# Nanobody substitutions against a RelE/ParE family toxin

The target is a bacterial type II toxin-antitoxin system RelE/ParE family toxin.

Target sequence: MIISFKHKGLQAFFETGSTAGIQPKHAQKLHLLLTTLNMVSDVAEMDMPGWNLHPLKGDLSGHWSVKVNANWRLTFKFENGDAEIVNYQDYH

Starting nanobody, numbered sequentially along the chain: EVQLVESGGGLVQPGRSLTLSCAASGFTVSENQMGWYRQAPGKQRELVAAIGRKIASYADSVKGRFTISRDNAKNSIYLQMNSLRPEDTALYYCAAYLSSERRLYWGQGTQVTVSS

Here is the predicted structure of the unmutated complex.
Amino acid sequence: MIISFKHKGLQAFFETGSTAGIQPKHAQKLHLLLTTLNMVSDVAEMDMPGWNLHPLKGDLSGHWSVKVNANWRLTFKFENGDAEIVNYQDYH
Amino acid sequence: EVQLVESGGGLVQPGRSLTLSCAASGFTVSENQMGWYRQAPGKQRELVAAIGRKIASYADSVKGRFTISRDNAKNSIYLQMNSLRPEDTALYYCAAYLSSERRLYWGQGTQVTVSS
């Protein structure tokens, strides 16, 4: 399950549906990604076509990235069946 | 007590339609995240469709064929499944995430079999 967020606007979107802190055009994709992330027990379950699941390196070792669109990513640490430090940002 | 009861599964021919129902008790469906999941034999359970307060989303494999909906008066969600294919054969689960409790609830599942 998701146990913490880095991005407060994303947290509000996940918990309440408010799009005030995200780009509204990303809402359907973010809803799909977050709902799935909250339900998986193994990060490999996030490896869906078009999501481009991959591990991050260096200071973000243990973190993963999935694609929101061409420029935007959802990132998270995944450990012991839980997702934490869930973030959403432009990786231009 | 939170309960989720699925119904509407069955055996159908390819190209036909089914509607699944999930009656919820112990919480209000309009205030929580709800979804339909499926698990085929030998495969991982996967999200089919999800509905939040304002938005619905779908797995790419069912987009354009399946529709999730909510009836607040009956405290229920539905999955309309059109143009069914053999690969849609699975046990379908209703699920709820109650953010106030940080807890997932699952129904017992209803079987959908698509075969000639």
């Amino acid at each position: 399950m998701i146990i913490s967020f880095k991005h407060k606007g994303l947290q509000a979107f996940f918990e309440t549906g408010s799009t005030a802190g995200i780009q509204p055009k990303h809402a359907q994709k973010l809803h799909l990604l977050l709902t799935t992330l909250n339900m998986v027990s193994d990060v490999a379950e996030m490896d869906m076509p078009g999501w481009n699941l991959h591990p991050l390196k260096g200071d973000l070792s243990g973190h993963w990235s999935v694609k929101v669109n061409a420029n935007w990513r959802l990132t998270f640490k995944f450990e012991n069946g839980d997702a934490e430090i869930v973030n959403y940002q432009d990786y231009h | 007590e939170v309960q989720l009861v699925e119904s509407g599964g069955g055996l159908v021919q390819p190209g036909r339609s089914l509607t699944l129902s999930c009656a919820a008790s112990g919480f209000t469906v309009s205030e929580n995240q709800m979804g339909w999941y499926r698990q085929a034999p030998g495969k991982q359970r996967e999200l089919v469709a999800a509905i939040g307060r304002k938005i619905a989303s779908y797995a790419d494999s069912v987009k354009g064929r399946f529709t999730i909906s909510r009836d607040n008066a009956k405290n229920s969600i539905y999955l309309q499944m059109n143009s069914l294919r053999p690969e849609d054969t699975a046990l379908y689960y209703c699920a709820a995430y109650l953010s106030s409790e940080r807890r997932l609830y699952w129904g017992q599942g209803t079987q959908v079999t698509v075969s000639s």

All structures and binding outcomes here are model predictions, and experiments might show something different.

## S99F

Would the S99F variant be preferred over the starting design for engaging the target? Yes, it is predicted to bind better.

Ser99, in the binder's CDR3, has no stable contact with the target, whereas Phe99 rests against target Phe14 and Glu15. The ring plausibly covers surface that serine cannot reach. Elsewhere, binder Arg53 gains a hydrogen bond to the target's Glu15 backbone, while binder Gln33 and Lys54 meet target Thr35 and Gly17, respectively. This variant becomes the running best.

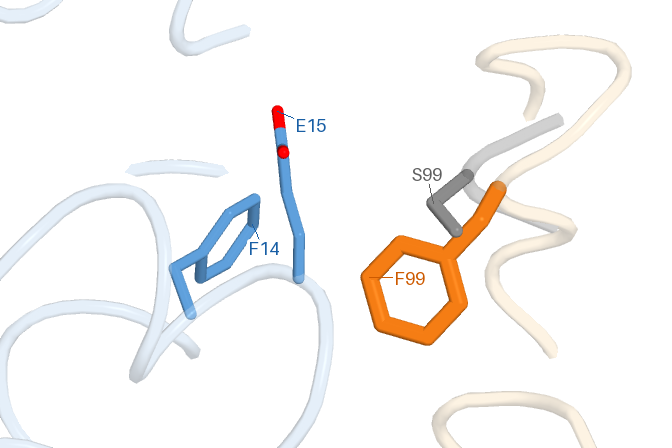
S99F beside target Phe14 and Glu15, with the old side chain gray, the new one orange and target residues blue. The close-ups each come from a single predicted structure, whose polar contacts are dashed; the text follows the consensus of the predictions, so the two can differ.

## R102Q

Is the R102Q variant a stronger binder than the running best? No, it is predicted to be far weaker.

Arg102 in CDR3 only grazes target Met1, Ile2 and Ile3, and glutamine grazes Met1 alone. Binder Arg53 also loses its bond to the target's Glu15 backbone. Removing a positive charge may matter, but these contacts do not readily explain so large a drop.

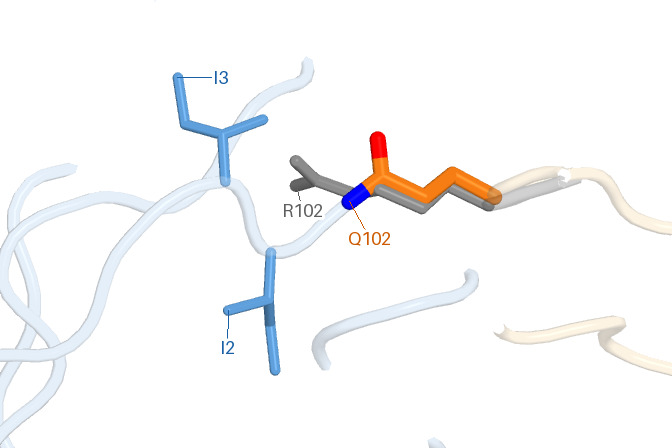
R102Q beside target Ile2 and Ile3.

## A50G/Y97L

How does A50G/Y97L stack up against the running best on binding? It is predicted to fall far behind.

Ala50 in CDR2 sits against target Thr35, and Tyr97 in CDR3 against target Met1, Phe14 and Asn38. The variant cannot be placed reliably on the target. Both substitutions shrink a contacting side chain, so lost packing is a likely cause, though their effects cannot be separated.

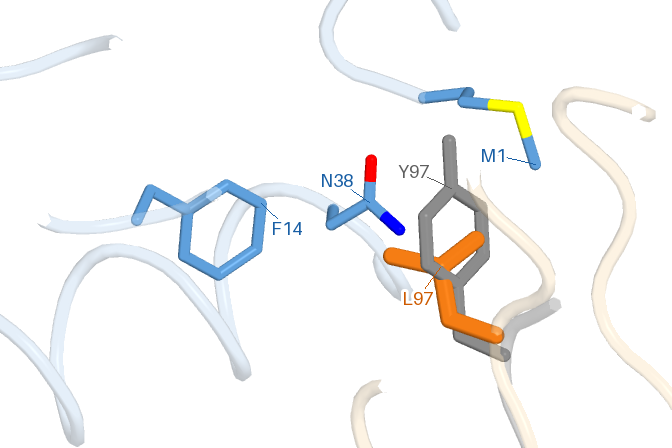
Y97L beside target Met1, Phe14 and Asn38.

## Y97H/R102L

Does Y97H/R102L raise, lower or preserve binding to the target? It lowers predicted binding sharply.

Histidine offers a smaller, more polar ring where binder Tyr97 meets target Phe14, and leucine removes the charge of binder Arg102 near the target's N-terminus. Either could contribute, and there is no dependable model of the new contacts.

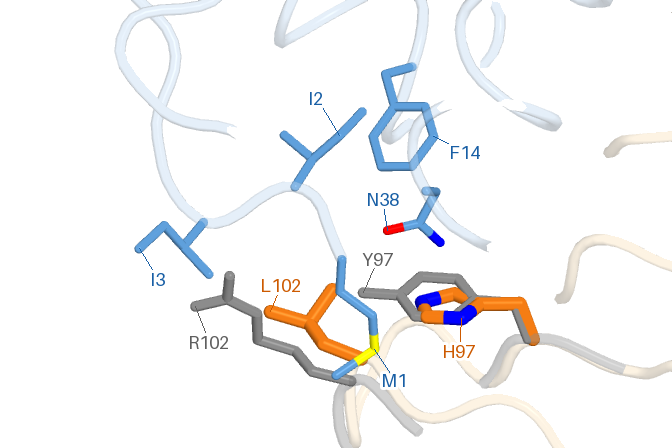
Y97H/R102L laid onto the earlier design's pose, near target Met1, Ile2, Ile3, Phe14 and Asn38.

## R53H/F99K

Does R53H/F99K render the binder less effective at binding the target? Yes, it is predicted to be less effective.

In CDR2, His53 keeps arginine's contact with target Thr16 but drops the hydrogen bond to the Glu15 backbone. Binder Lys99 bonds to that backbone instead, giving up phenylalanine's packing against target Phe14 and Glu15. Binder Gln33 also trades its bonds to target His31 and Thr35 for the Phe14 backbone. The new bonds apparently do not repay the losses.

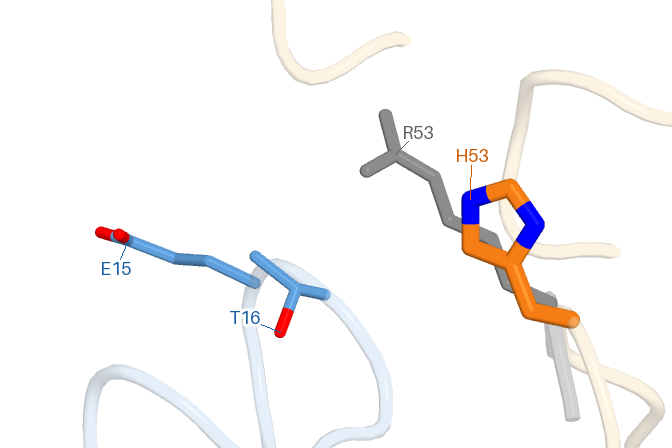
R53H beside target Glu15 and Thr16.

## Q33R/Y97L

Consider Q33R/Y97L. Does it raise, lower or preserve binding? It greatly lowers computed binding.

Gln33 in CDR1 lies against target His31 and Thr35 and hydrogen-bonds to both. Arginine may be too long for this spot, but the variant has no trustworthy bound structure. It also replaces binder Tyr97 with leucine again, so arginine cannot be singled out.

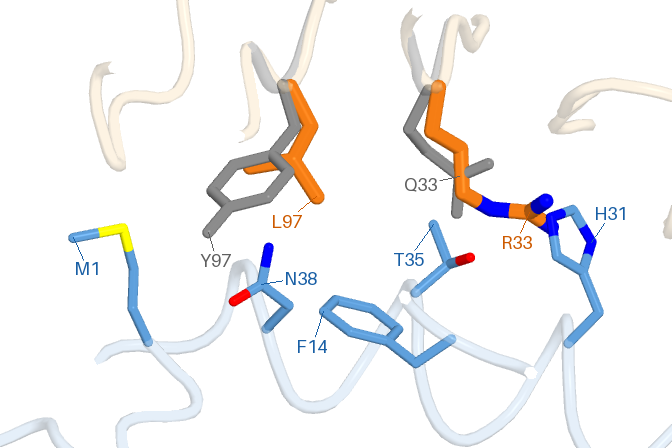
Q33R/Y97L laid onto the earlier design's pose, near target Met1, Phe14, His31, Thr35 and Asn38.

## E31T/K54R

Would E31T/K54R be preferred over the running best for engaging the target? No, the running best is predicted to bind better.

Binder position 31, in CDR1, makes no lasting contact as glutamate or threonine, and Arg54 in CDR2 meets target Gly17 just as lysine does. Neighboring binder Arg53 loses its bond to the target's Glu15 backbone, which suggests an indirect cost.

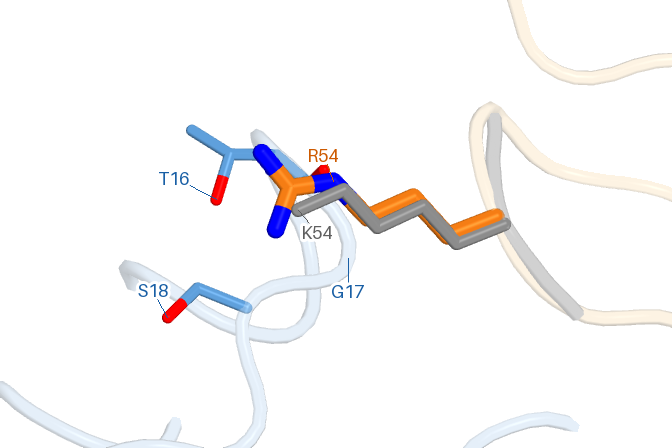
K54R beside target Thr16, Gly17 and Ser18.

## Y97S

Is the Y97S variant a stronger binder than the running best? No, it is modelled as weaker.

This step isolates binder position 97. Serine hydrogen-bonds to target Asn38 but gives up tyrosine's packing against Met1, Phe14 and Asn38. Binder Gln33 shifts from target Thr35 to Phe14, binder Arg102 settles against target Ile3, and binder Arg53 loses its backbone bond. A small polar group seems a poor substitute for the broad ring.

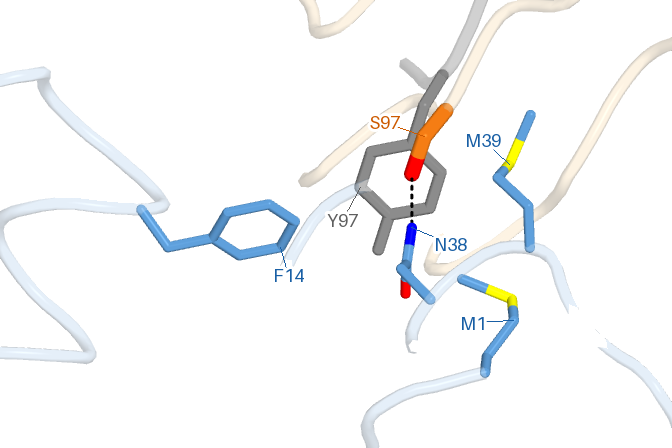
Y97S beside target Met1, Phe14, Asn38 and Met39.

## I55K

How does I55K stack up against the running best? It falls far behind in predicted binding.

Ile55 in CDR2 nestles against Ala27, Gln28 and His31 on a target helix. No convincing complex emerges with lysine, probably because a flexible, charged side chain is costly to bury where a compact hydrophobic one fits.

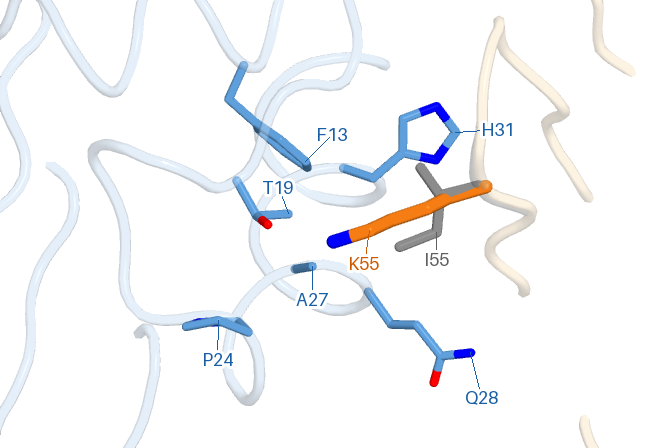
I55K laid onto the earlier design's pose, near target Phe13, Ala27, Gln28 and His31.

## Y97Q

Does Y97Q raise, lower or preserve binding to the target? It lowers predicted binding.

Like serine, binder Gln97 hydrogen-bonds to target Asn38 while losing the ring's packing. Binder Gln33 no longer rests on target Thr35, and binder Ser57 loses its bond to the target's Leu32 backbone. Even a longer polar side chain appears unable to replace tyrosine's flat surface.

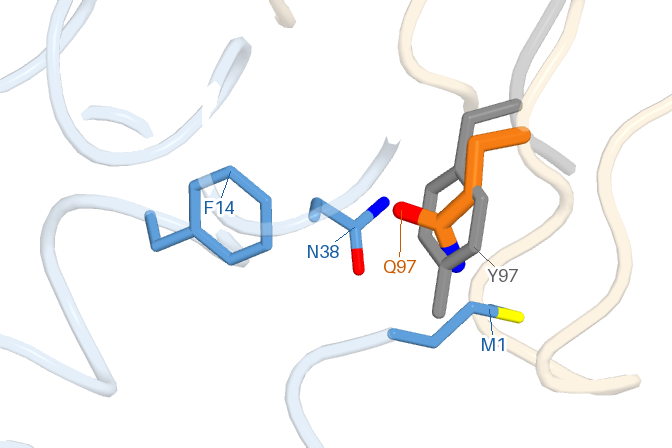
Y97Q beside target Met1, Phe14 and Asn38.

## A56S/S57Q

Does A56S/S57Q render the binder less effective? Yes, it is expected to bind far less well.

In CDR2, Ala56 only brushes target Gln28 and His31. Binder Ser57 fits against target His31 and Leu32, hydrogen-bonding to the histidine and to the leucine's backbone. The variant's placement is uncertain. Crowding by glutamine is a reasonable guess, although the paired substitution may contribute.

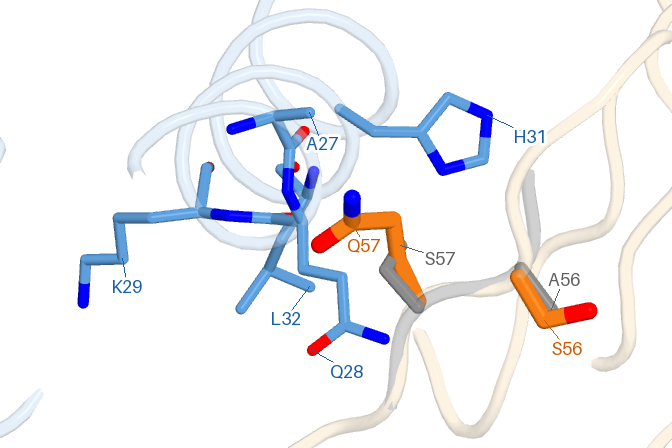
A56S/S57Q laid onto the earlier design's pose, near target Gln28, His31 and Leu32.

## I55Y/R102V

Consider I55Y/R102V. Does it raise, lower or preserve binding? It lowers modelled binding steeply.

Tyrosine may be too bulky for the place binder Ile55 occupies beside target Ala27, Gln28 and His31, but no reliable complex is available to check. Valine also removes binder Arg102, whose replacement by glutamine is costly alone, so either substitution could be responsible.

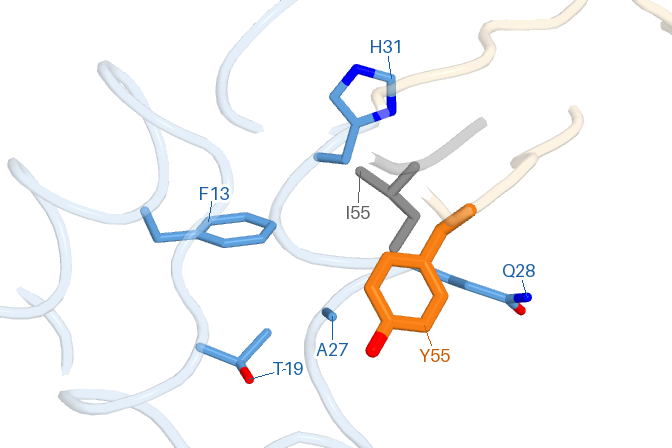
I55Y beside target Phe13, Thr19, Ala27, Gln28 and His31.

## Q33D/L104N

Would Q33D/L104N be preferred over the running best for engaging the target? Yes, it is predicted to bind better.

In CDR3, Asn104 keeps leucine's contact with target Met39 and adds a hydrogen bond to the Asn38 backbone, which leucine's side chain cannot make. The shorter binder Asp33 loses glutamine's bonds to target His31 and Thr35 and only skims Phe14 and His31. Binder framework residue Glu46 gains contact with target Met48.

The added contacts may outweigh the losses, but neither substitution is tested alone. Both join S99F in the running best.

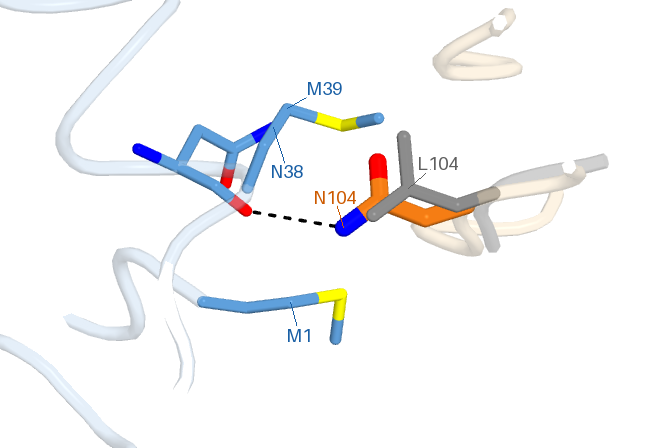
L104N beside target Met1, Asn38 and Met39.

## F99Y

Is the F99Y variant a stronger binder than the running best? No, the two are predicted to be about equivalent.

Binder Tyr99 stays against target Glu15 and exchanges packing on Phe14 for a hydrogen bond to its backbone. The trade seems even, suggesting that either aromatic ring suits this site. The running best keeps Phe99.

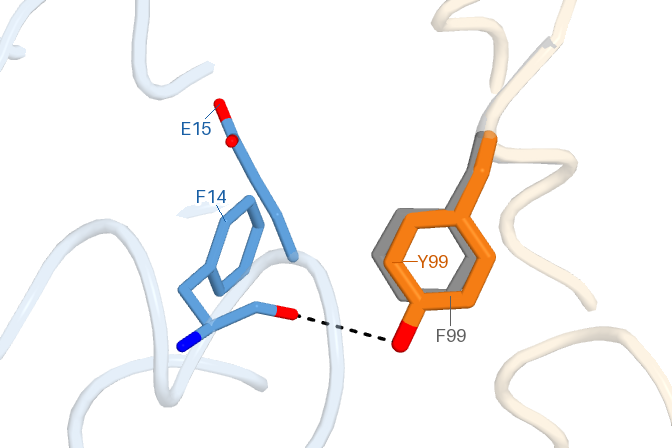
F99Y beside target Phe14 and Glu15.

## S57R

How does S57R stack up against the running best on binding? The prediction puts it far behind.

Binder Ser57 now lies against target Gln28, His31 and Leu32, still bonded to His31 and the Leu32 backbone. Arginine yields no credible bound arrangement. Serine's short reach implies a close approach to the helix, probably leaving little room for a long side chain.

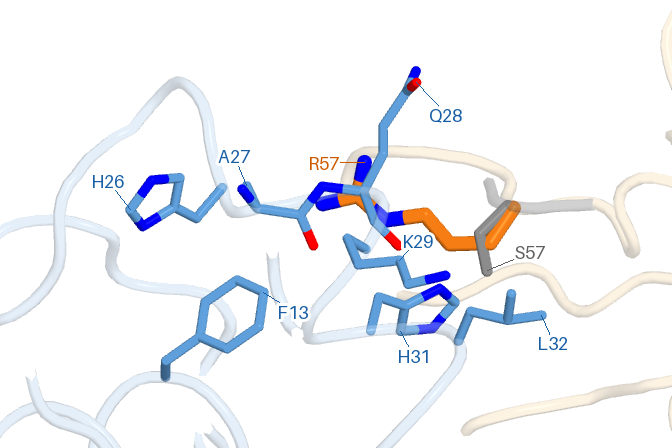
S57R laid onto the earlier design's pose, near target Gln28, Lys29, His31 and Leu32.

## A56S/S57K

Does A56S/S57K raise, lower or preserve binding to the target? It lowers predicted binding by a wide margin.

The new contacts cannot be modelled with confidence. Binder Ala56 has little contact to lose, whereas lysine removes the hydroxyl of binder Ser57 beside target His31 and Leu32. The result fits the idea of a tight site, without isolating lysine's part.

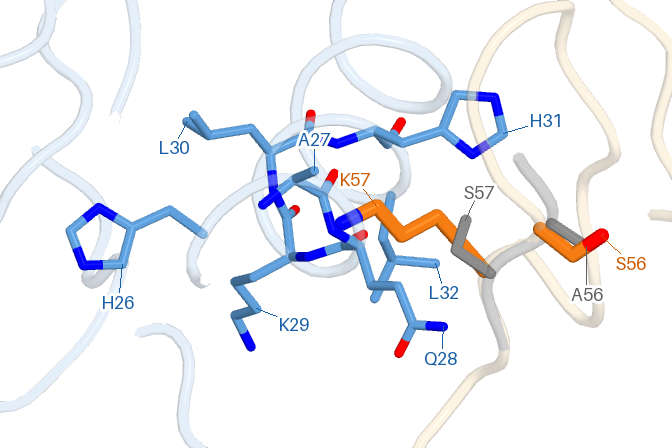
A56S/S57K laid onto the earlier design's pose, near target Gln28, Lys29, His31 and Leu32.

## S57D/Y97N

Does S57D/Y97N render the binder less effective? Yes, its computed binding is far weaker.

Binder Asp57 brings a charge to serine's close fit against the target helix, while binder Asn97 lacks the ring that meets target Phe14 and Asn38. The variant has no well-defined position on the target, plausibly because both patches are disturbed together.

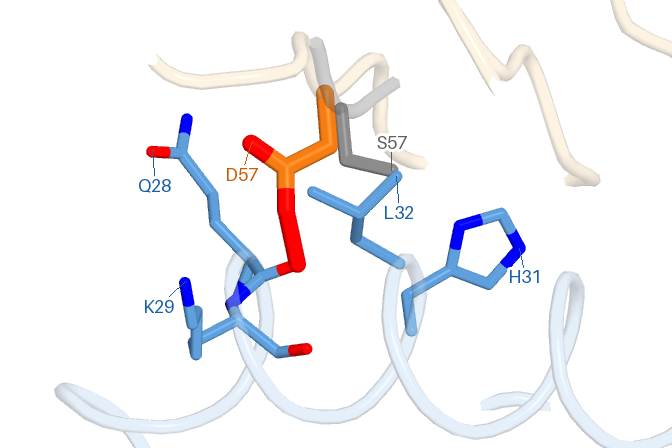
S57D beside target Gln28, Lys29, His31 and Leu32.

## D33E/A56T

Consider D33E/A56T. Does it raise, lower or preserve binding? It raises predicted binding.

Binder Glu33, a carbon longer than aspartate, hydrogen-bonds to target His31, which Asp33 only skims. Binder Thr56, like alanine, just brushes target Gln28 and His31. Elsewhere, binder Tyr37 gains a bond to the target's Thr35 backbone and binder Ile55 reaches target Phe13, while binder Phe99 slips off target Phe14.

Glutamate's reach is a plausible explanation, though threonine could help by adjusting CDR2. Both substitutions are carried forward.

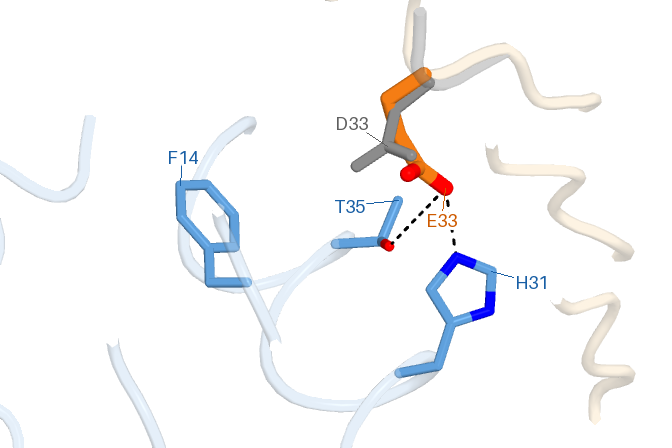
D33E beside target Phe14, His31 and Thr35.

## Q33E/A56T/S99F/L104N

The overall best design carries Q33E/A56T/S99F/L104N relative to the start. It is predicted to bind far better than the starting nanobody, and its interface is modelled with confidence.

Final sequence: EVQLVESGGGLVQPGRSLTLSCAASGFTVSENEMGWYRQAPGKQRELVAAIGRKITSYADSVKGRFTISRDNAKNSIYLQMNSLRPEDTALYYCAAYLFSERRNYWGQGTQVTVSS

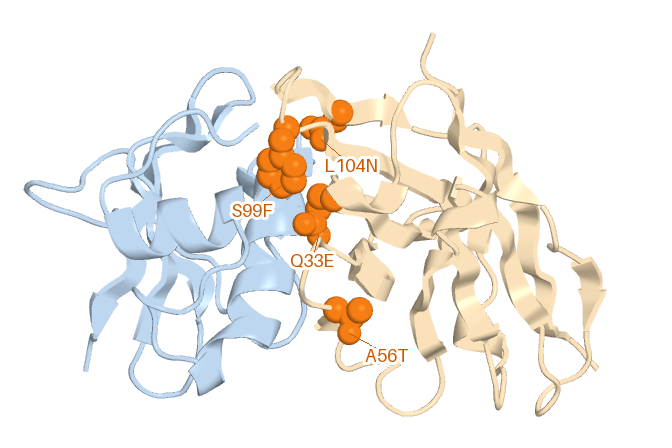
The whole final complex, with the target pale blue, the binder pale orange and side chains that differ from the start as orange spheres.

## What this target wants from a binder

The predictions favor a close fit between CDR2 and the target helix bearing Gln28, His31 and Leu32, with compact, hydrophobic isoleucine at binder position 55 and small, hydrogen-bonding serine at 57. In CDR3 they favor aromatic rings: Tyr97 against target Phe14 and Asn38, and phenylalanine or tyrosine at 99 against target Glu15. They also favor keeping binder Arg102, although its light contacts do not show why.

Around these, the preferred design uses polar side chains that reach a partner. Binder Glu33 bonds to target His31, and binder Arg53 and Asn104 to the target backbone at Glu15 and Asn38, respectively, though the evidence for each comes from paired substitutions. The framework, never varied here, also contributes: binder Tyr37 and Trp106 cover target Met39, binder Leu47 meets target Leu32 and Thr35, and binder Arg45 forms a salt bridge with target Glu45.

The predictions argue against long or charged side chains at binder position 57, against lysine and possibly bulky rings at 55, and against giving up the aromatic packing at 97 in exchange for a hydrogen bond.